The target is a DUF4440 domain-containing protein from Bacillales.

Target sequence: MSIEAELASKIYRLEELHNQFVNGEFEEMNALYADDFQGMLYMPSSGKMETYNAKQIRKGNEDAANYYKGKSFKFIFSGLKIVSQSEDQAAVSYEVTHLSDNRIIRAISLEVWKKINGSWKMIRWYEEKGKAILPEKHLGESYITD

Starting minibinder sequence: MSEKEKEAIELIEKYLRKLIKKEYGKDDEEKFEQALMVIVFLYRFDGEVNEELVKRRFRIYKKVVA

Computed backbone of the complex, before any changes:
């Protein structure tokens, strides 16, 4: 199976794992991060850049699962691209749409995955969030920054 | 691919060639192609192209992918 096919399967599983936050589940997602993971989350509207190591991103996912348990929440990934960097490492990019009860948020994700001991793990992550879209007022203005 | 998108990608390539040569001391096709993928992806979120945006997105490529 090609690196592209293996990672595409992983990314669509990652999408489903985000959607499992409504069940309070986070452990399978947290197993996908390498121990040396480094991530960044950027909010253009505020100019704030947050950085995360492996412990911090795992805690963040646990907190998200606890917050979203029993709530209306959906992630949709689109525009997936995968570019091999080596036999065991690849860059991945996709768009994210967050749907919740009172807003729609668009984001982009840029990731690097590495095969470690036979398992694909995320080693780098950059997410840039757009501004929340109010459902009834701004449906035609979907490119909003946070 | 629209004509506007073609023009934007050509402009991205022009700015990126200069950045690659400046950063790595030569034309590096592998790094150019990887960075191009990242910057074109981000252009579709940005909706516009100028040299400063391409420089900013090149810094993201260097931090995350390179």
């Amino acid at each position: 199976m090609s690196i592209e096919a293996e990672l595409a399967s992983k990314i669509y599983r990652l999408e489903e794992l985000h959607n499992q936050f409504v069940n309070g589940e986070f452990e399978e997602m947290n197993a996908l991060y390498a121990d040396d993971f480094q991530g960044m989350l950027y909010m253009p509207s505020s100019g704030k850049m947050e950085t995360y190591n492996a412990k911090q991103i795992r805690k963040g996912n646990e907190d998200a699962a606890n917050y979203y348990k029993g709530k209306s929440f959906k992630f949709i990934f689109s525009g997936l691209k995968i570019v091999s960097q080596s036999e065991d490492q690849a860059a991945v990019s996709y768009e994210v749409t967050h749907l919740s009860d009172n807003r729609i948020i668009r984001a982009i994700s840029l990731e690097v995955w590495k095969k470690i001991n036979g398992s694909w793990k995320m080693i780098r992550w950059y997410e840039e969030k757009g501004k929340a879209i109010l459902p009834e007022k701004h449906l035609g203005e979907s490119y909003i920054t946070d | 691919m629209s004509e506007k998108e073609k023009e934007a990608i050509e402009l991205i390539e022009k700015y990126l060639r200069k950045l690659i040569k400046k950063e790595y001391g030569k034309d590096d096709e592998e790094k150019f192609e990887q960075a191009l993928m990242v910057i074109v992806f981000l252009y579709r979120f940005d909706g516009e192209v100028n040299e400063e945006l391409v420089k900013r997105r090149f810094r993201i490529y260097k931090k995350v992918v390179a």

All the structures and binding effects described here come from computational prediction, and none is a laboratory measurement.

## Design 1: V64->Y

The binder's V64 rests against target L110 and Y126. What happens with the larger aromatic of V64->Y?

Prediction: Predicted affinity decreases, and the starting design remains the running best. The binder is no longer placed with confidence, so there are no new contacts to interpret. Tyrosine may be too bulky here.

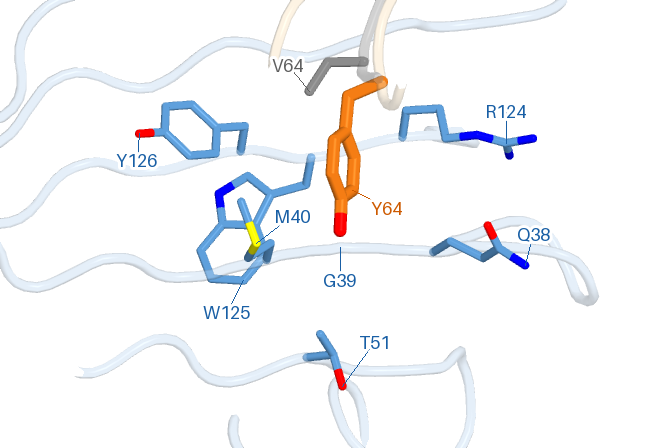
V64->Y near target M40, R124 and Y126, with the old side chain gray, the new one orange and target residues blue. Throughout, dashed lines are the polar contacts of just the one model drawn; only those that persist from model to model count as bonds in the text.

## Design 2: L42->F and D46->R

Binder L42 touches target I108, while binder D46 sits near another negative charge, target E128. What do L42->F and D46->R do together?

Prediction: The design is predicted to bind far better and becomes the running best. F42 reaches target Y126 as well as I108. R46 forms a salt bridge with target E128, touches P44 and hydrogen-bonds to the K129 backbone. Fuller packing and turning repulsion into attraction probably help, though their shares cannot be separated here.

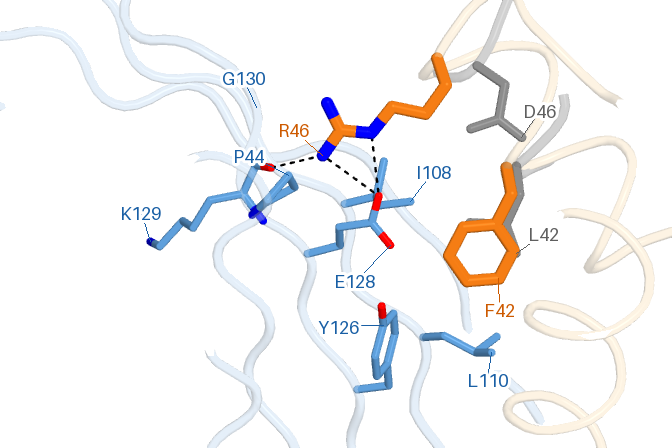
L42->F and D46->R with target P44, I108, Y126, E128 and K129.

## Design 3: F45->M

The ring of binder F45 lies across target R106, A107, I108 and G130. How does the flexible replacement F45->M compare?

Prediction: Predicted affinity decreases sharply. M45 touches target E95 and I108 but leaves the rest of the patch, and binder R46 loses its backbone hydrogen bond. A broad, flat ring seems to cover this surface better than a slender chain.

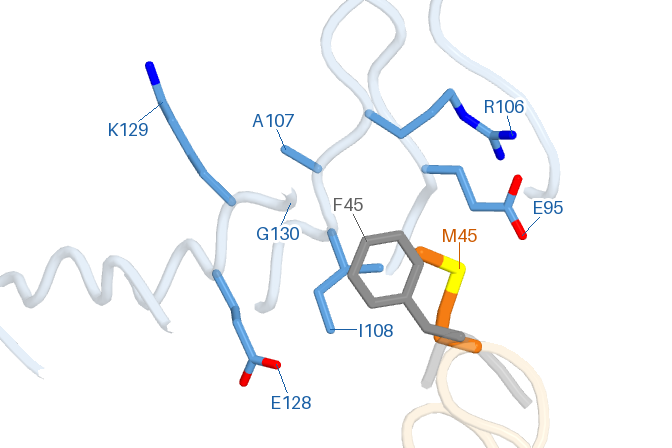
F45->M with target E95, R106, A107, I108 and G130.

## Design 4: R46->S

Binder R46 engages target P44, E128 and K129. What follows from shortening it with R46->S?

Prediction: This design is predicted to bind worse than the running best. S46 makes no lasting contact with the target, suggesting that arginine offers something beyond removing the original negative charge.

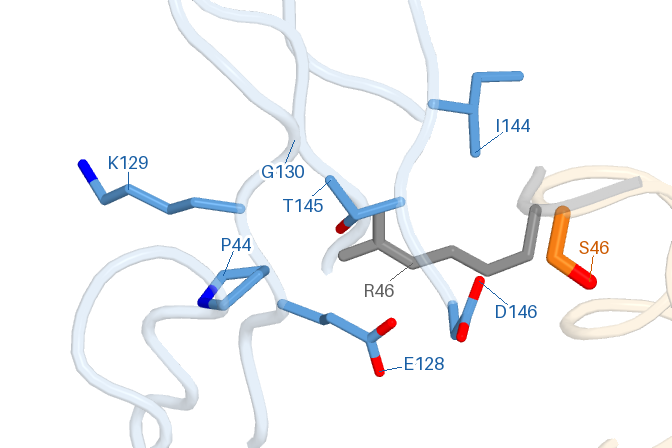
R46->S with target P44, E128 and K129.

## Design 5: F41->Y and R46->Y

Binder F41 sits against target S93, Y94 and I108, and binder R46 pairs with target E128. What about F41->Y with R46->Y?

Prediction: Predicted affinity decreases. Y41 keeps the old packing and adds hydrogen bonds to the target backbone at S78, G79 and E95. Y46 hydrogen-bonds to target E128 but cannot form a salt bridge. That loss may outweigh the new bonds, although neither replacement is tested alone.

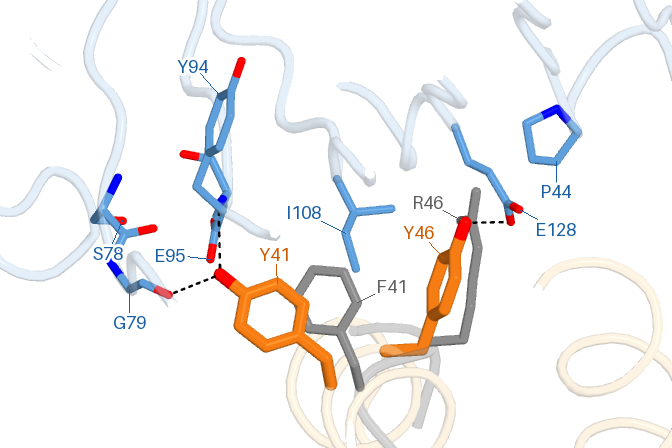
F41->Y and R46->Y with target S78, G79, E95 and E128.

## Design 6: K63->Y

Binder K63 leans on target M40. How does a ring fare there, with K63->Y?

Prediction: The binder is predicted to bind worse. Y63 still touches M40, while neighboring binder V64 gains contact with target E111 and loses a backbone hydrogen bond to target R124. The ring may nudge the end of the helix out of position.

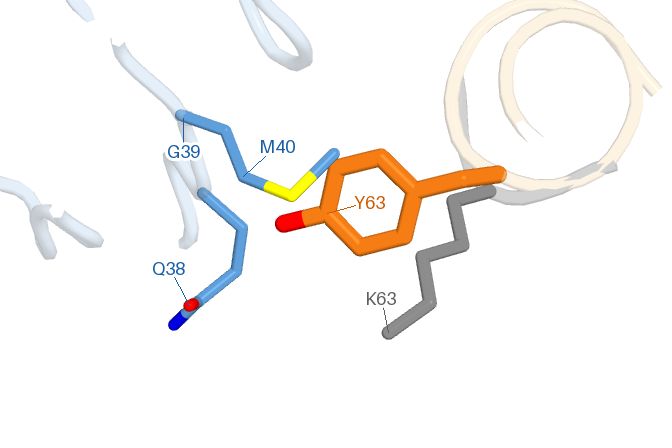
K63->Y with target Q38, G39 and M40.

## Design 7: R46->P

Binder R46, the partner of target E128, belongs to the second helix. What does R46->P do?

Prediction: There is a large decrease in predicted affinity, and no reliable bound arrangement emerges. Proline removes the positive charge and lacks a backbone amide hydrogen, so it may also distort the helix.

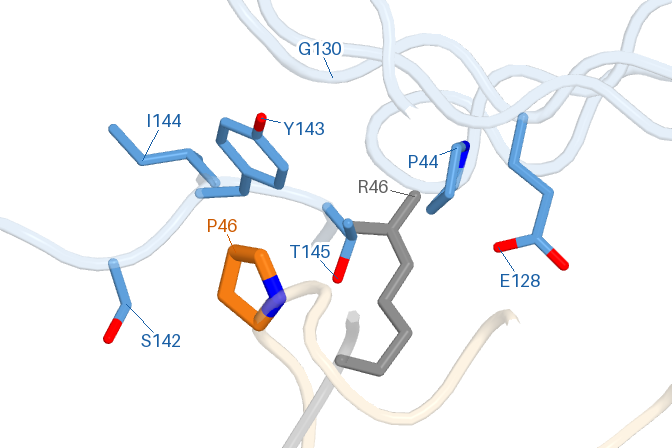
R46->P with target P44, E128 and G130.

## Design 8: F45->Y

Binder F45 covers target R106, A107, I108 and G130. What if F45->Y adds a hydroxyl to its ring?

Prediction: Predicted affinity decreases. Y45 hydrogen-bonds to the target's R106 backbone and still touches A107 and I108, but loses G130. Accommodating the hydroxyl probably pulls the ring out of its preferred seat.

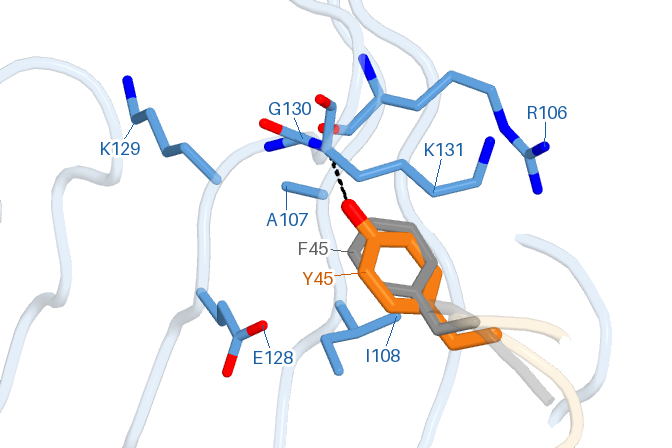
F45->Y with target R106, A107, I108 and G130.

## Design 9: F45->K

What happens when F45->K puts a charged chain where the binder's ring meets the patch around target I108?

Prediction: The design is predicted to bind far worse. Its position on the target is too uncertain to read contacts from, but the result fits a preference for a flat, nonpolar side chain.

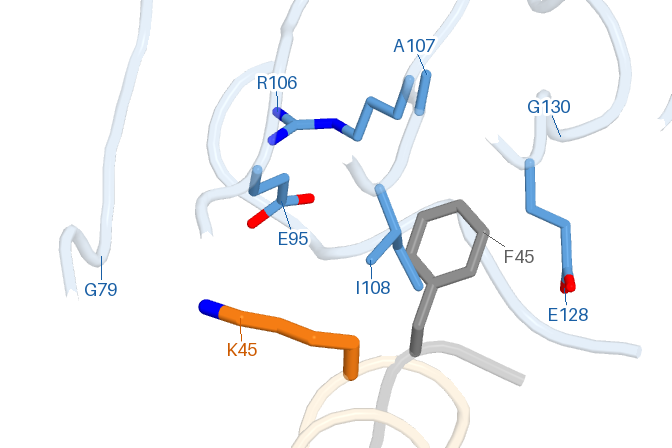
F45->K with target E95, R106, A107 and I108.

## Design 10: R56->K and K63->E

Binder R56 only grazes target Y42, and binder K63 rests on target M40. What comes of combining R56->K and K63->E?

Prediction: Predicted affinity is about the same, and neither replacement is kept. K56 still just brushes Y42, while E63 makes faint contact with target M40 and R124. Both positions appear fairly peripheral, though opposing effects could cancel.

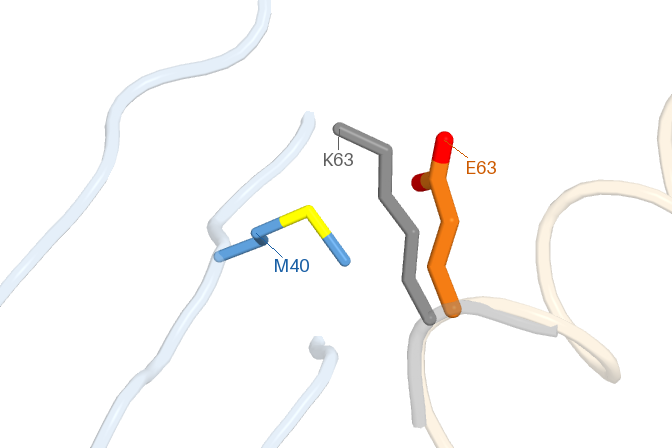
K63->E with target M40.

## Design 11: M37->D

Binder M37 lies against target K81 and V83. How does the short, acidic replacement M37->D fare?

Prediction: Predicted affinity increases, and D37 joins F42 and R46 in the running best. D37 trades the old packing for a salt bridge with target K81, and binder F42 gains contact with target L110. Pairing with the lysine is apparently worth more than methionine's nonpolar contacts.

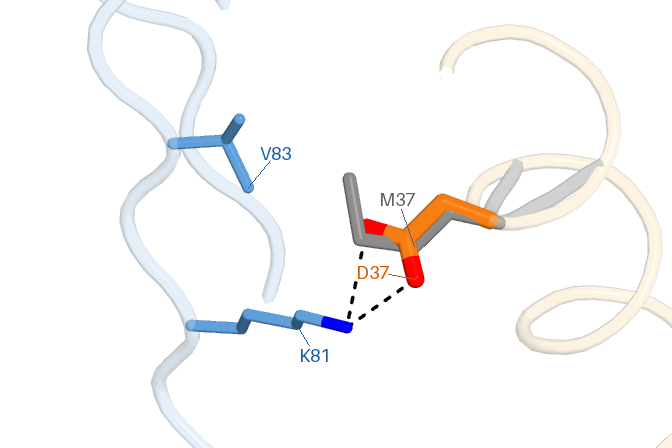
M37->D with target K81 and V83.

## Design 12: F41->R

Binder F41 contacts target S93, Y94 and I108. What does F41->R change?

Prediction: The design is predicted to bind better and becomes the running best. R41 still touches target S93 and I108, hydrogen-bonds to S93 and the G79 backbone, and forms a salt bridge with E95. Arginine likely suits this mixed surface because its stem can pack while its tip meets polar groups.

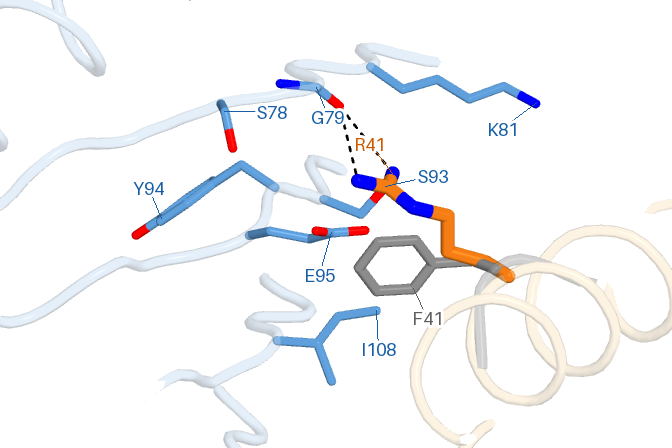
F41->R with target G79, S93, E95 and I108.

## Design 13: R41->F and F45->K

Binder R41 now bonds to target G79, S93 and E95, while binder F45 covers the patch from E95 across I108 to G130. What if ring and charge change places, through R41->F and F45->K?

Prediction: Predicted affinity decreases steeply. F41 returns to its earlier packing without the polar bonds, and K45 touches only target I108. Both replacements probably cost something, in line with designs 9 and 12.

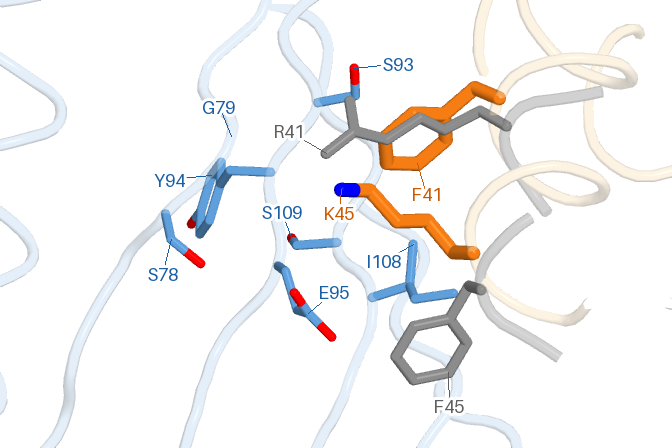
R41->F and F45->K with target G79, S93, Y94, E95 and I108.

## Design 14: R57->H

Binder R57, on the third helix, forms a salt bridge with target E128. What is the effect of R57->H?

Prediction: Predicted affinity increases, so H57 enters the running best. It hydrogen-bonds to E128 instead. Binder F45 gains contact with target K129, and binder V64 with target E111 and R124, but other contacts go, including the salt bridge from binder R41 to target E95. These mixed changes do not clearly explain the gain. Perhaps, with binder R46 already pairing with E128, a shorter partner fits more comfortably.

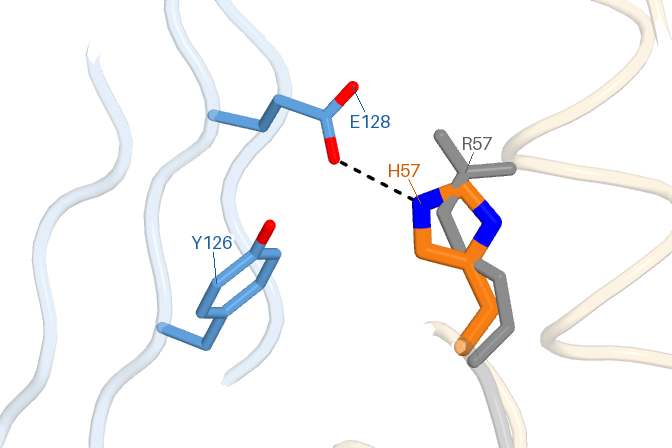
R57->H with target Y126 and E128.

## Design 15: K63->R

Binder K63 still lies against target M40. Does K63->R make a difference?

Prediction: Predicted affinity is essentially unchanged, and K63 stays. R63 touches M40 too, probably because both residues offer a similar long, flexible stem.

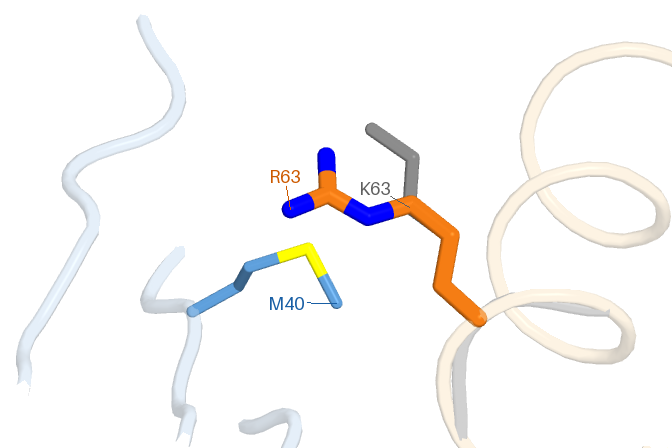
K63->R with target M40.

## Design 16: R46->K

In the running best, binder R46 holds a salt bridge with target E128. How does R46->K compare?

Prediction: The design is predicted to bind about equally well, and R46 stays. K46 preserves the salt bridge, suggesting that a positive charge with enough reach matters more than arginine's particular shape.

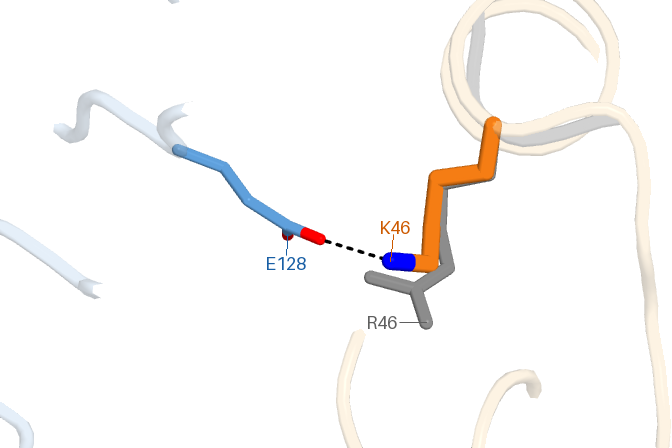
R46->K with target E128.

## What this target wants

The best design overall is design 14, which carries M37->D, F41->R, L42->F, D46->R and R57->H. It is predicted to bind far better than the starting design, with a confidently modelled interface.

Final sequence: MSEKEKEAIELIEKYLRKLIKKEYGKDDEEKFEQALDVIVRFYRFRGEVNEELVKRHFRIYKKVVA

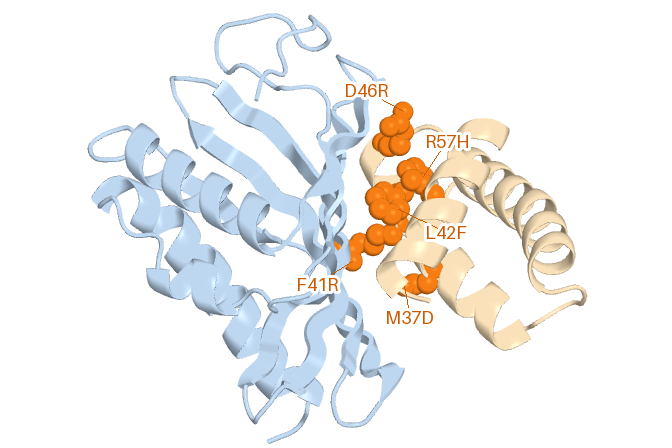
The final complex, with the target pale blue, the binder pale orange and side chains that differ from the start as orange spheres.

The predictions favor a nonpolar center laid across the target's strands. On the binder's second helix, V38 and F42 together cover target I108, L110 and Y126, while F45 spans the patch around A107 and G130. Phenylalanine outperforms every alternative tried at 45. On the third helix, I60, V64 and V65 extend the packing across target M40, Y126 and L110.

Around that center, the predictions favor matched polar partners on the binder: an acid at 37 for target K81, arginine at 41 for target G79 and S93, and arginine or lysine at 46, plus histidine at 57, for target E128. Binder position 63 accepts lysine or arginine alike.

They argue against replacing the binder's F45, putting tyrosine at 63 or 64, or giving up the positive charge at 46, especially for proline. Extra hydrogen bonds alone do not guarantee higher predicted affinity when packing or a charge pair is lost along the way.